# Design review: a nanobody against a Flavobacteriaceae ribosomal subunit interface protein

The starting design is a nanobody (VHH) modelled across the strands and an adjoining helical surface of its target, a ribosomal subunit interface protein from Flavobacteriaceae. All structures and binding effects here are computed and would need confirming by experiment.

Target sequence: MRADVFFKQENDPTEKGQICEMELSLPGPKIFAASNEKNYEMAVKETISDLEKQLKKRKAKFTNQNISS

Starting design: EVQLVESGGGLVKPGGSLRLSCAASGFTFDYSVMAWFRQAPGKEREFVSKIYSRGTTYYADSVKGRFTISRDNAKNSLYLQMNSLRAEDTAVYYCARYRVRQDPDDGIWGQGTLVTVSS

Residues are numbered sequentially along each chain, without an antibody numbering scheme. In the binder's first binding loop, CDR1, Thr28 and Tyr31 meet the target's helical surface around Asp50 and Gln54. In CDR2, Tyr52 and Tyr58 lie against the strands, while Lys50 forms a salt bridge with target Glu10, and Arg54 with target Glu46 and Asp50. CDR3, from Tyr98 to Arg101, covers the target's strand residues Phe6, Lys8, Glu21 and Phe32. Each variant is built on the best design so far, called the current lead.

1. Isoleucine goes in place of Val100, a CDR3 residue that rests against the target's Phe6, Lys8 and Glu21 and hydrogen-bonds to Glu21 through the backbone. Against the starting design, this substitution likely wins on predicted binding, and it is carried forward. Isoleucine keeps those contacts and also reaches target Phe7, so its extra carbon probably fills spare room against the strands.

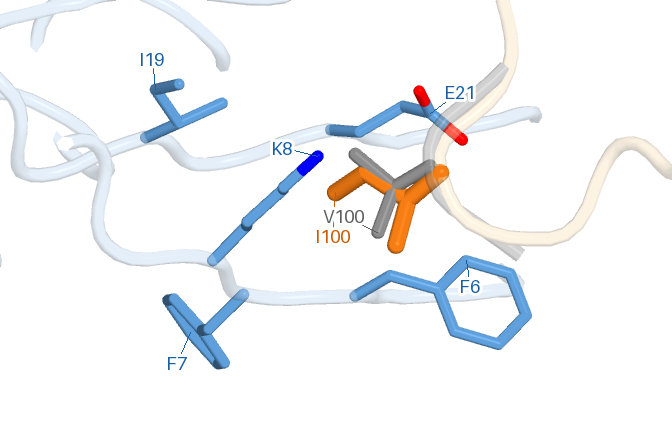
Isoleucine (orange) in place of Val100 (gray), with target Phe6, Phe7, Lys8 and Glu21 in blue. Dashes in these pictures mark polar contacts in a single prediction; the discussion ignores those that don't recur across predictions.

2. This variant has alanine in place of Ile100, which contacts the target's Phe6, Phe7, Lys8 and Glu21. It is predicted to bind worse than the current lead. Alanine retains the backbone hydrogen bond but touches only Glu21, suggesting that side-chain packing adds something the bond alone cannot supply.

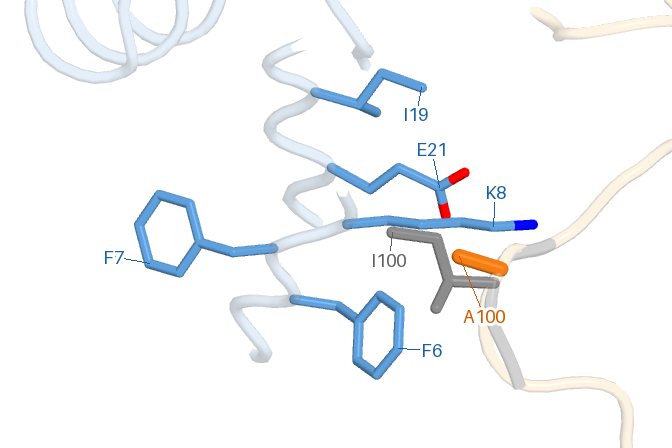
Alanine in place of Ile100, beside target Phe6, Phe7, Lys8 and Glu21.

3. Threonine stands in place of Tyr52, whose ring lies on the target's Ile19, Ala34 and Asn36. Modelled engagement with the target fades sharply. No reliable pose emerges, so any reason is tentative, but threonine may be too short to cover this largely nonpolar patch.

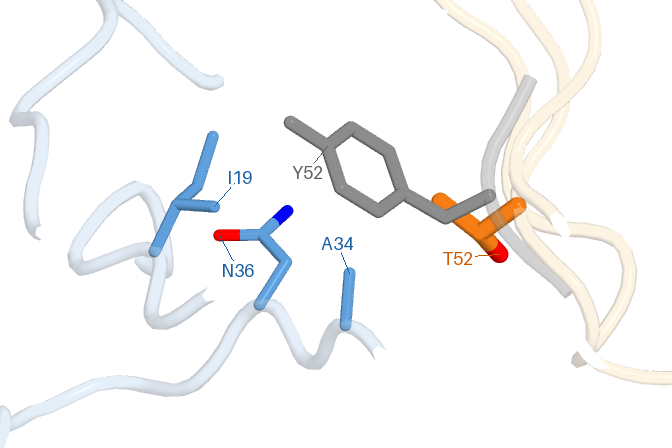
Threonine in place of Tyr52, with target Ile19, Ala34 and Asn36.

4. Tyrosine goes in place of Arg99, which in the current lead lies against the target's Glu21 and Phe32 and forms a salt bridge with Glu23. The substitution likely loses on computed binding. Tyrosine keeps only the Phe32 contact, and a neutral ring presumably suits the two acidic neighbours less well than a long, positive side chain.

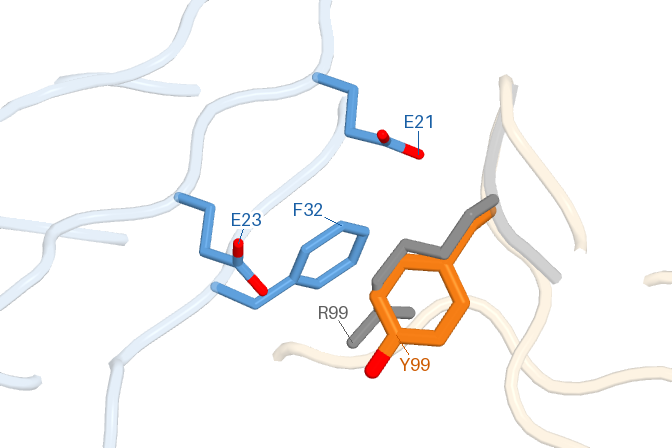
Tyrosine in place of Arg99, near target Glu21, Glu23 and Phe32.

5. Asparagine in place of Tyr31 comes with aspartate in place of Tyr58. Tyr31 rests on the target's Asp50 and Gln54, while Tyr58 contacts target Glu10, Asp12 and Asn36 and hydrogen-bonds to the latter two. The variant is predicted to bind far worse and cannot be placed with confidence. Losing the rings and bringing a negative charge near acidic residues could both hurt, but the effects cannot be separated.

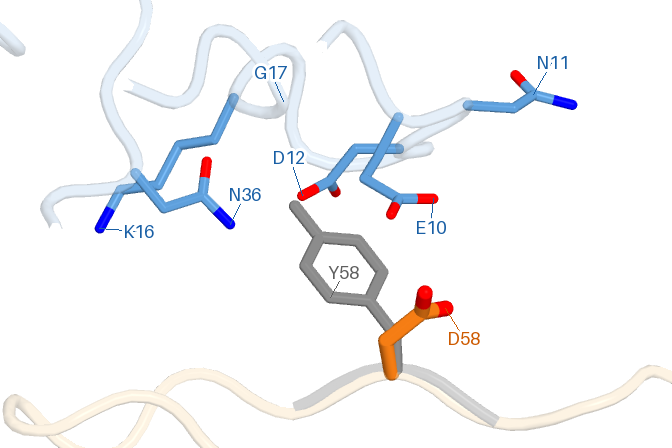
Aspartate in place of Tyr58, laid onto the earlier design's pose, with target Glu10, Asp12 and Asn36.

6. Leucine goes in place of Tyr98, which hydrogen-bonds from CDR3 to the target's Lys8. Engagement is expected to weaken. Leucine has no hydroxyl for that bond and only grazes target Glu21, which may explain the loss. Elsewhere, binder Thr56 gains a hydrogen bond to target Lys16, while binder Val33 and Tyr52 lose contact with target Phe32 and Ala34, respectively.

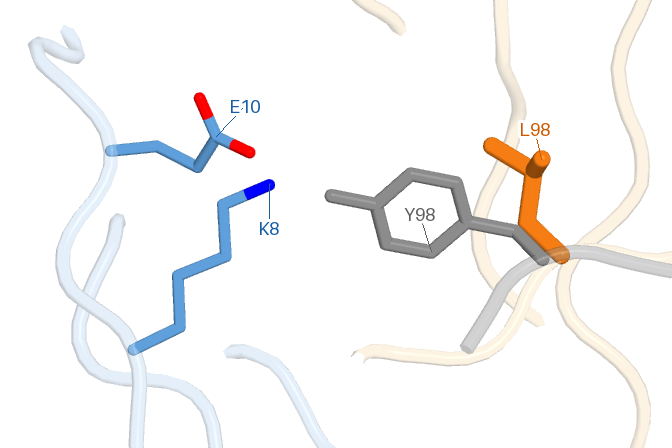
Leucine in place of Tyr98, with target Lys8 and Glu10.

7. Serine stands in place of Ile100, the CDR3 residue set against target Phe6, Phe7, Lys8 and Glu21. Against the current lead, it loses heavily on predicted binding. There is no dependable pose to inspect, but a small polar side chain is plausibly a poor replacement for hydrophobic packing.

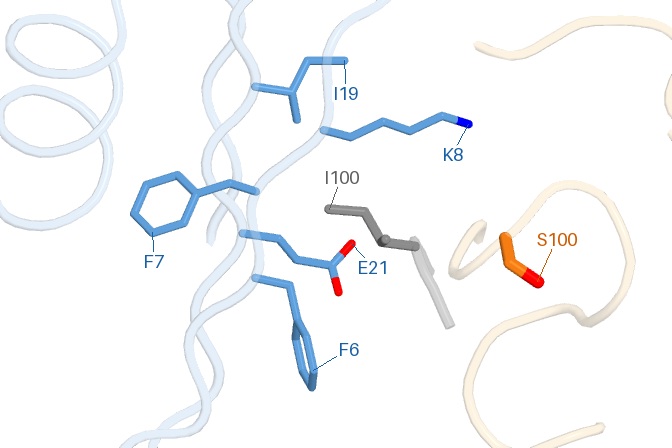
Serine in place of Ile100, laid onto the earlier design's pose, with target Phe6, Phe7, Lys8 and Glu21.

8. Tyrosine in place of Ile100 brings an aromatic ring to the same target patch, Phe6 to Lys8 and Glu21. The variant is computed to bind worse. Tyrosine touches only Phe6 and loses the backbone hydrogen bond, suggesting that it is too bulky to sit as isoleucine does. Other contacts shift, and new hydrogen bonds from binder Thr28 to target Gln54 and from binder Arg54 to target Ser35 apparently do not compensate.

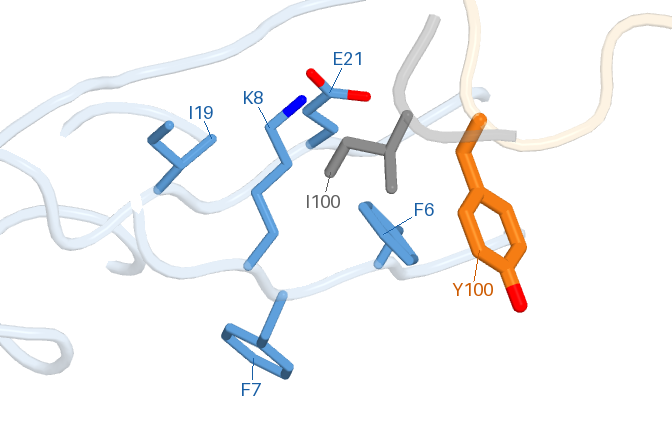
Tyrosine in place of Ile100, beside target Phe6, Phe7, Lys8 and Glu21.

9. Histidine goes in place of Ile100, again facing the target's Phe6, Phe7, Lys8 and Glu21. Predicted engagement falls steeply. Histidine contacts Phe6 and Glu21 without the backbone hydrogen bond, and binder Val33 comes away from target Phe32. A flat, polar ring probably matches this site in neither shape nor chemistry.

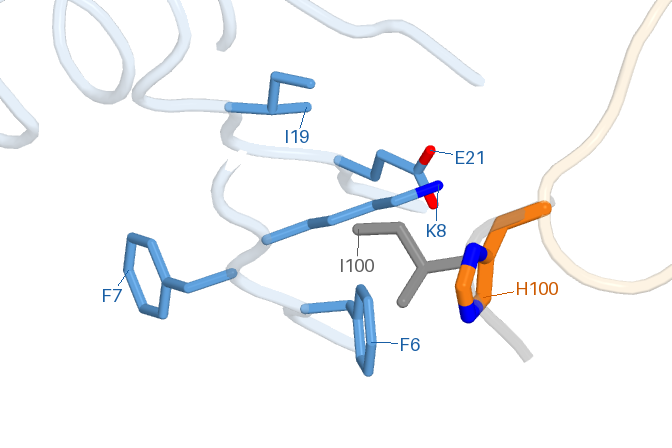
Histidine in place of Ile100, beside target Phe6, Phe7, Lys8 and Glu21.

10. Valine stands in place of Tyr52, the CDR2 residue covering target Ile19, Ala34 and Asn36. It loses to the current lead by a wide margin in computed binding, and its pose is uncertain. Valine resembles threonine in shape but is nonpolar, so hydrophobicity alone seems insufficient in a side chain this short.

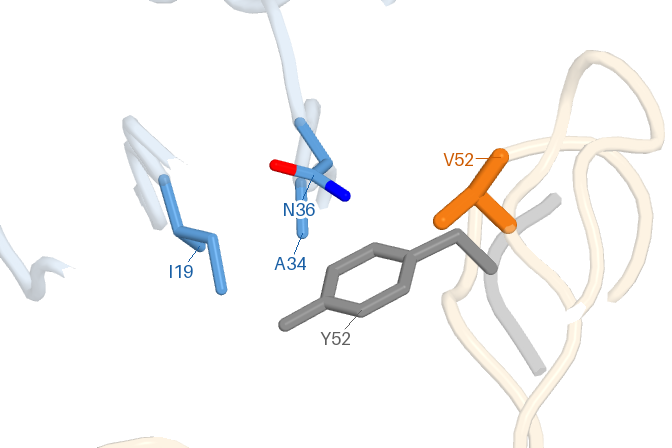
Valine in place of Tyr52, with target Ile19, Ala34 and Asn36.

11. Methionine goes in place of both Tyr52, which covers target Ile19, Ala34 and Asn36, and Arg101, which leans on target Phe6. The variant is predicted to bind worse. Both methionines keep those contacts, Met52 adds target Ser35, and binder Tyr58 shifts its packing from target Asn36 to Ile19. The contacts do not readily explain the loss or assign it to either substitution.

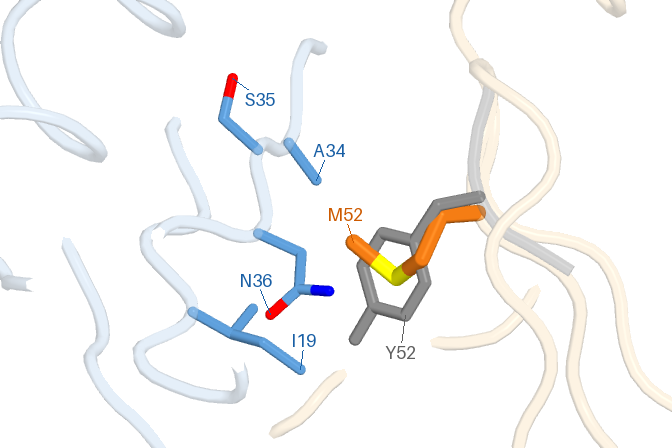
Methionine in place of Tyr52, with target Ile19, Ala34, Ser35 and Asn36.

12. Serine goes in place of Thr56, a CDR2 residue that only brushes the target's Asp12, Lys16 and Asn36. Modelled engagement intensifies, and this variant becomes the current lead. Ser56 settles against Asn36 and hydrogen-bonds to it, perhaps because dropping the methyl group allows a closer approach.

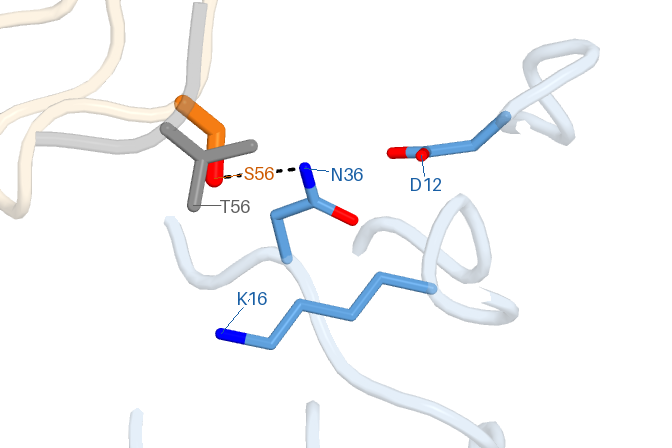
Serine in place of Thr56, near target Asp12, Lys16 and Asn36.

13. Serine stands in place of Arg101, which lies against the target's Phe6. Against the current lead, the substitution is expected to lose heavily on binding. Serine makes no lasting contact with the target, which suggests that this position needs a long side chain to reach the ring.

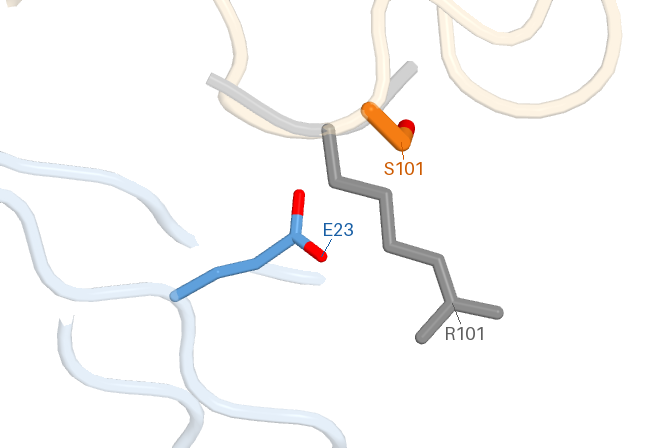
Serine in place of Arg101, with the old binder laid onto the new pose and target Glu23 drawn.

14. Histidine in place of Tyr58 is paired with tryptophan in place of Tyr98. Tyr58 contacts the target's Glu10, Asp12 and Asn36, and Tyr98 hydrogen-bonds to target Lys8. The variant is predicted to bind worse. His58 touches and hydrogen-bonds to Glu10 alone, Trp98 merely skims Lys8 and Glu10, and binder Val33 and Ser56 lose packing. The missing tyrosine hydrogen bonds are a plausible cause, though neither substitution is isolated.

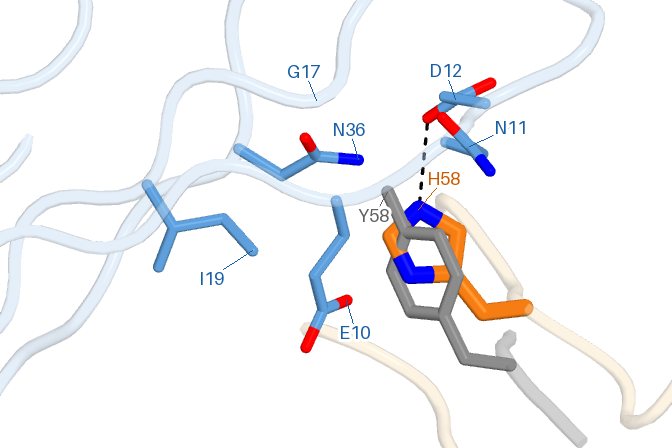
Histidine in place of Tyr58, with target Glu10, Asp12 and Asn36.

15. Alanine in place of Ser32 comes with lysine in place of Arg54. Binder Ser32, in CDR1, scarcely reaches target Phe32, while Arg54 forms salt bridges with target Glu46 and Asp50. Predicted engagement strengthens, and both substitutions join the current lead. Ala32 remains a marginal contact, Lys54 bridges only to Glu46, and binder Tyr58 loses its packing against target Asn36 but keeps the hydrogen bond. These contacts do not explain the gain, and neither substitution can be credited alone.

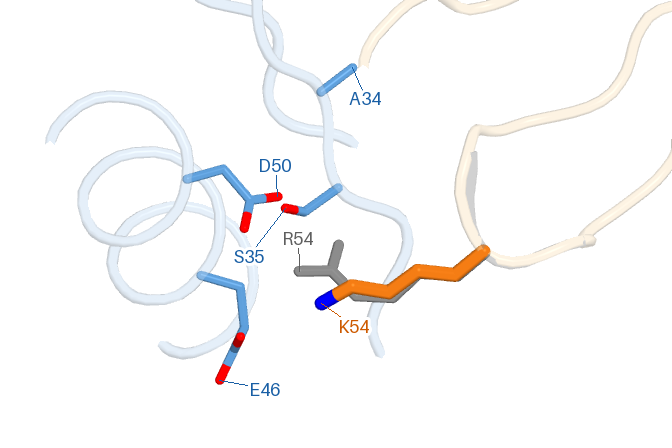
Lysine in place of Arg54, with target Ala34, Ser35, Glu46 and Asp50.

16. Phenylalanine goes in place of Arg99, which contacts the target's Glu21 and Phe32 and pairs with Glu23. It falls far behind the current lead on computed binding. Like tyrosine earlier, it retains only Phe32, supporting the inference that the salt bridge and the reach to Glu21 matter.

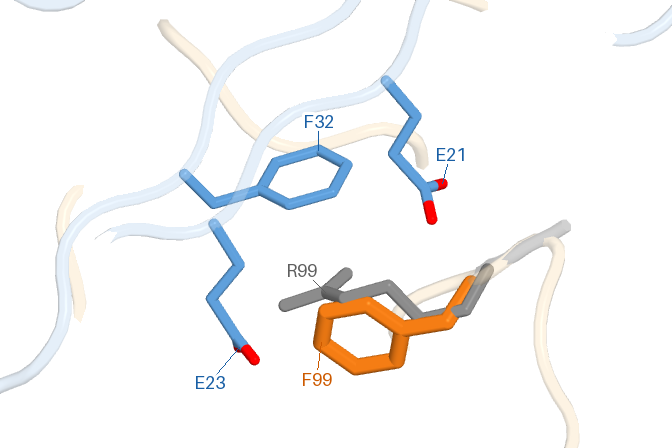
Phenylalanine in place of Arg99, near target Glu21, Glu23 and Phe32.

17. Isoleucine in place of Tyr58 accompanies phenylalanine in place of Arg99. Tyr58 rests on target Glu10 and Asp12 and hydrogen-bonds to Asp12 and Asn36, while Arg99 meets target Glu21, Glu23 and Phe32. The variant is predicted to bind far worse. Ile58 keeps only Glu10 and Phe99 only Phe32, so both positions lose polar interactions. Since Phe99 alone gives a large predicted loss, the share due to Ile58 is unclear.

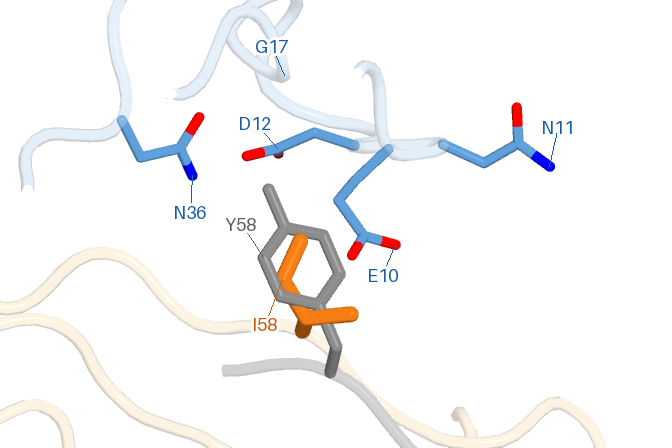
Isoleucine in place of Tyr58, with target Glu10, Asp12 and Asn36.

18. This variant has glutamine in place of Val33 and tryptophan in place of Tyr52. Val33, in CDR1, sits against target Phe32, and Tyr52 against target Ile19 and Ala34. Modelled engagement fades greatly. Gln33 makes only glancing contact, and Trp52 spreads onto target Ser35 and Asn36 while binder Ser56 loses its hold on Asn36. Crowding by the larger ring, lost packing at Phe32, or both may outweigh the new polar contacts made by binder Tyr98 and Arg99.

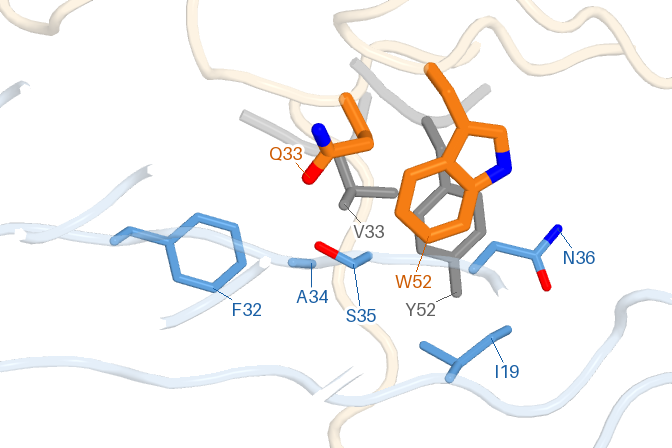
Tryptophan in place of Tyr52 and glutamine in place of Val33, with target Ile19, Phe32, Ala34 and Asn36.

19. Phenylalanine in place of Arg99 is combined with serine in place of Arg101. Arg99 engages the target's Glu21, Glu23 and Phe32, and Arg101 its Phe6. Against the current lead, the pair loses heavily on predicted binding. Phe99 touches Glu23 and Phe32 without a salt bridge, Ser101 finds no stable partner, and binder Ile100 loses target Phe7. The result is consistent with what each substitution does alone.

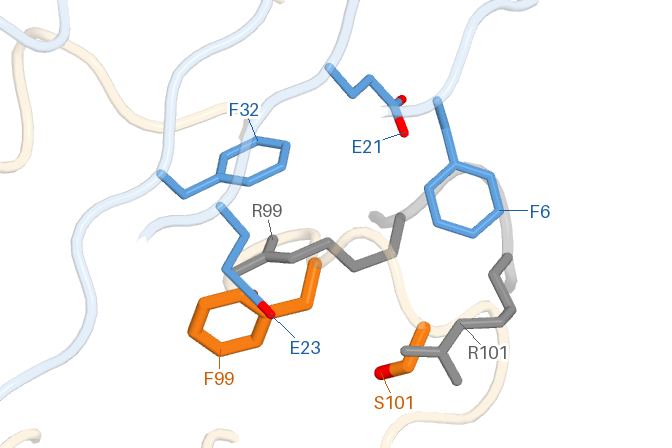
Phenylalanine in place of Arg99 and serine in place of Arg101, with target Phe6, Glu21, Glu23 and Phe32.

The best design overall is variant 15, with alanine in place of Ser32, lysine in place of Arg54, serine in place of Thr56 and isoleucine in place of Val100. It is predicted to bind far better than the starting design, with moderate confidence in the modelled interface.

Final design: EVQLVESGGGLVKPGGSLRLSCAASGFTFDYAVMAWFRQAPGKEREFVSKIYSKGSTYYADSVKGRFTISRDNAKNSLYLQMNSLRAEDTAVYYCARYRIRQDPDDGIWGQGTLVTVSS

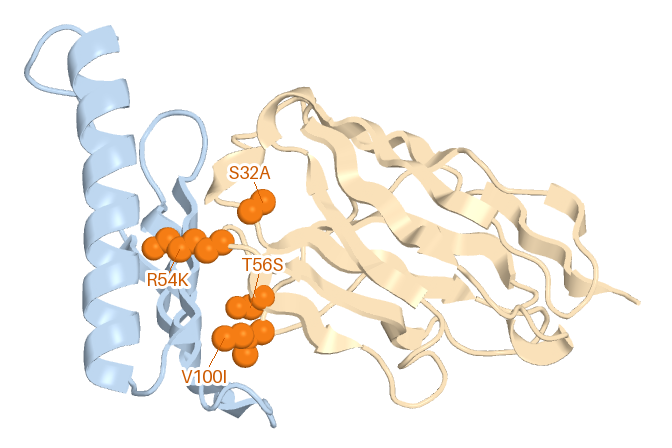
The whole final complex, with the target pale blue, the binder pale orange and the side chains that differ from the start as orange spheres.

The predictions favor a binder that covers the target's strands with closely fitted side chains from CDR2 and CDR3. At binder position 100 they favor a medium-sized, branched hydrophobic residue against target Phe6 to Lys8 and Glu21, with isoleucine the best of those tried. Around it, they prefer Tyr98 hydrogen-bonding to target Lys8, a positive Arg99 pairing with target Glu23, and the long Arg101 lying on target Phe6.

In CDR2, they favor Tyr52 over target Ile19 and Ala34, and a small hydroxyl-bearing Ser56 beside target Asn36. Tyr58, which hydrogen-bonds to target Asp12 and Asn36, also looks worth keeping, as do Tyr31 and Val33 in CDR1, although these were changed only alongside other residues. Binder Ala32 and Lys54 are supported as a pair, with the lysine facing target Glu46. The predictions argue against small, polar or aromatic side chains at binder position 100, neutral rings at 99, leucine at 98, and short side chains at 52 or 101.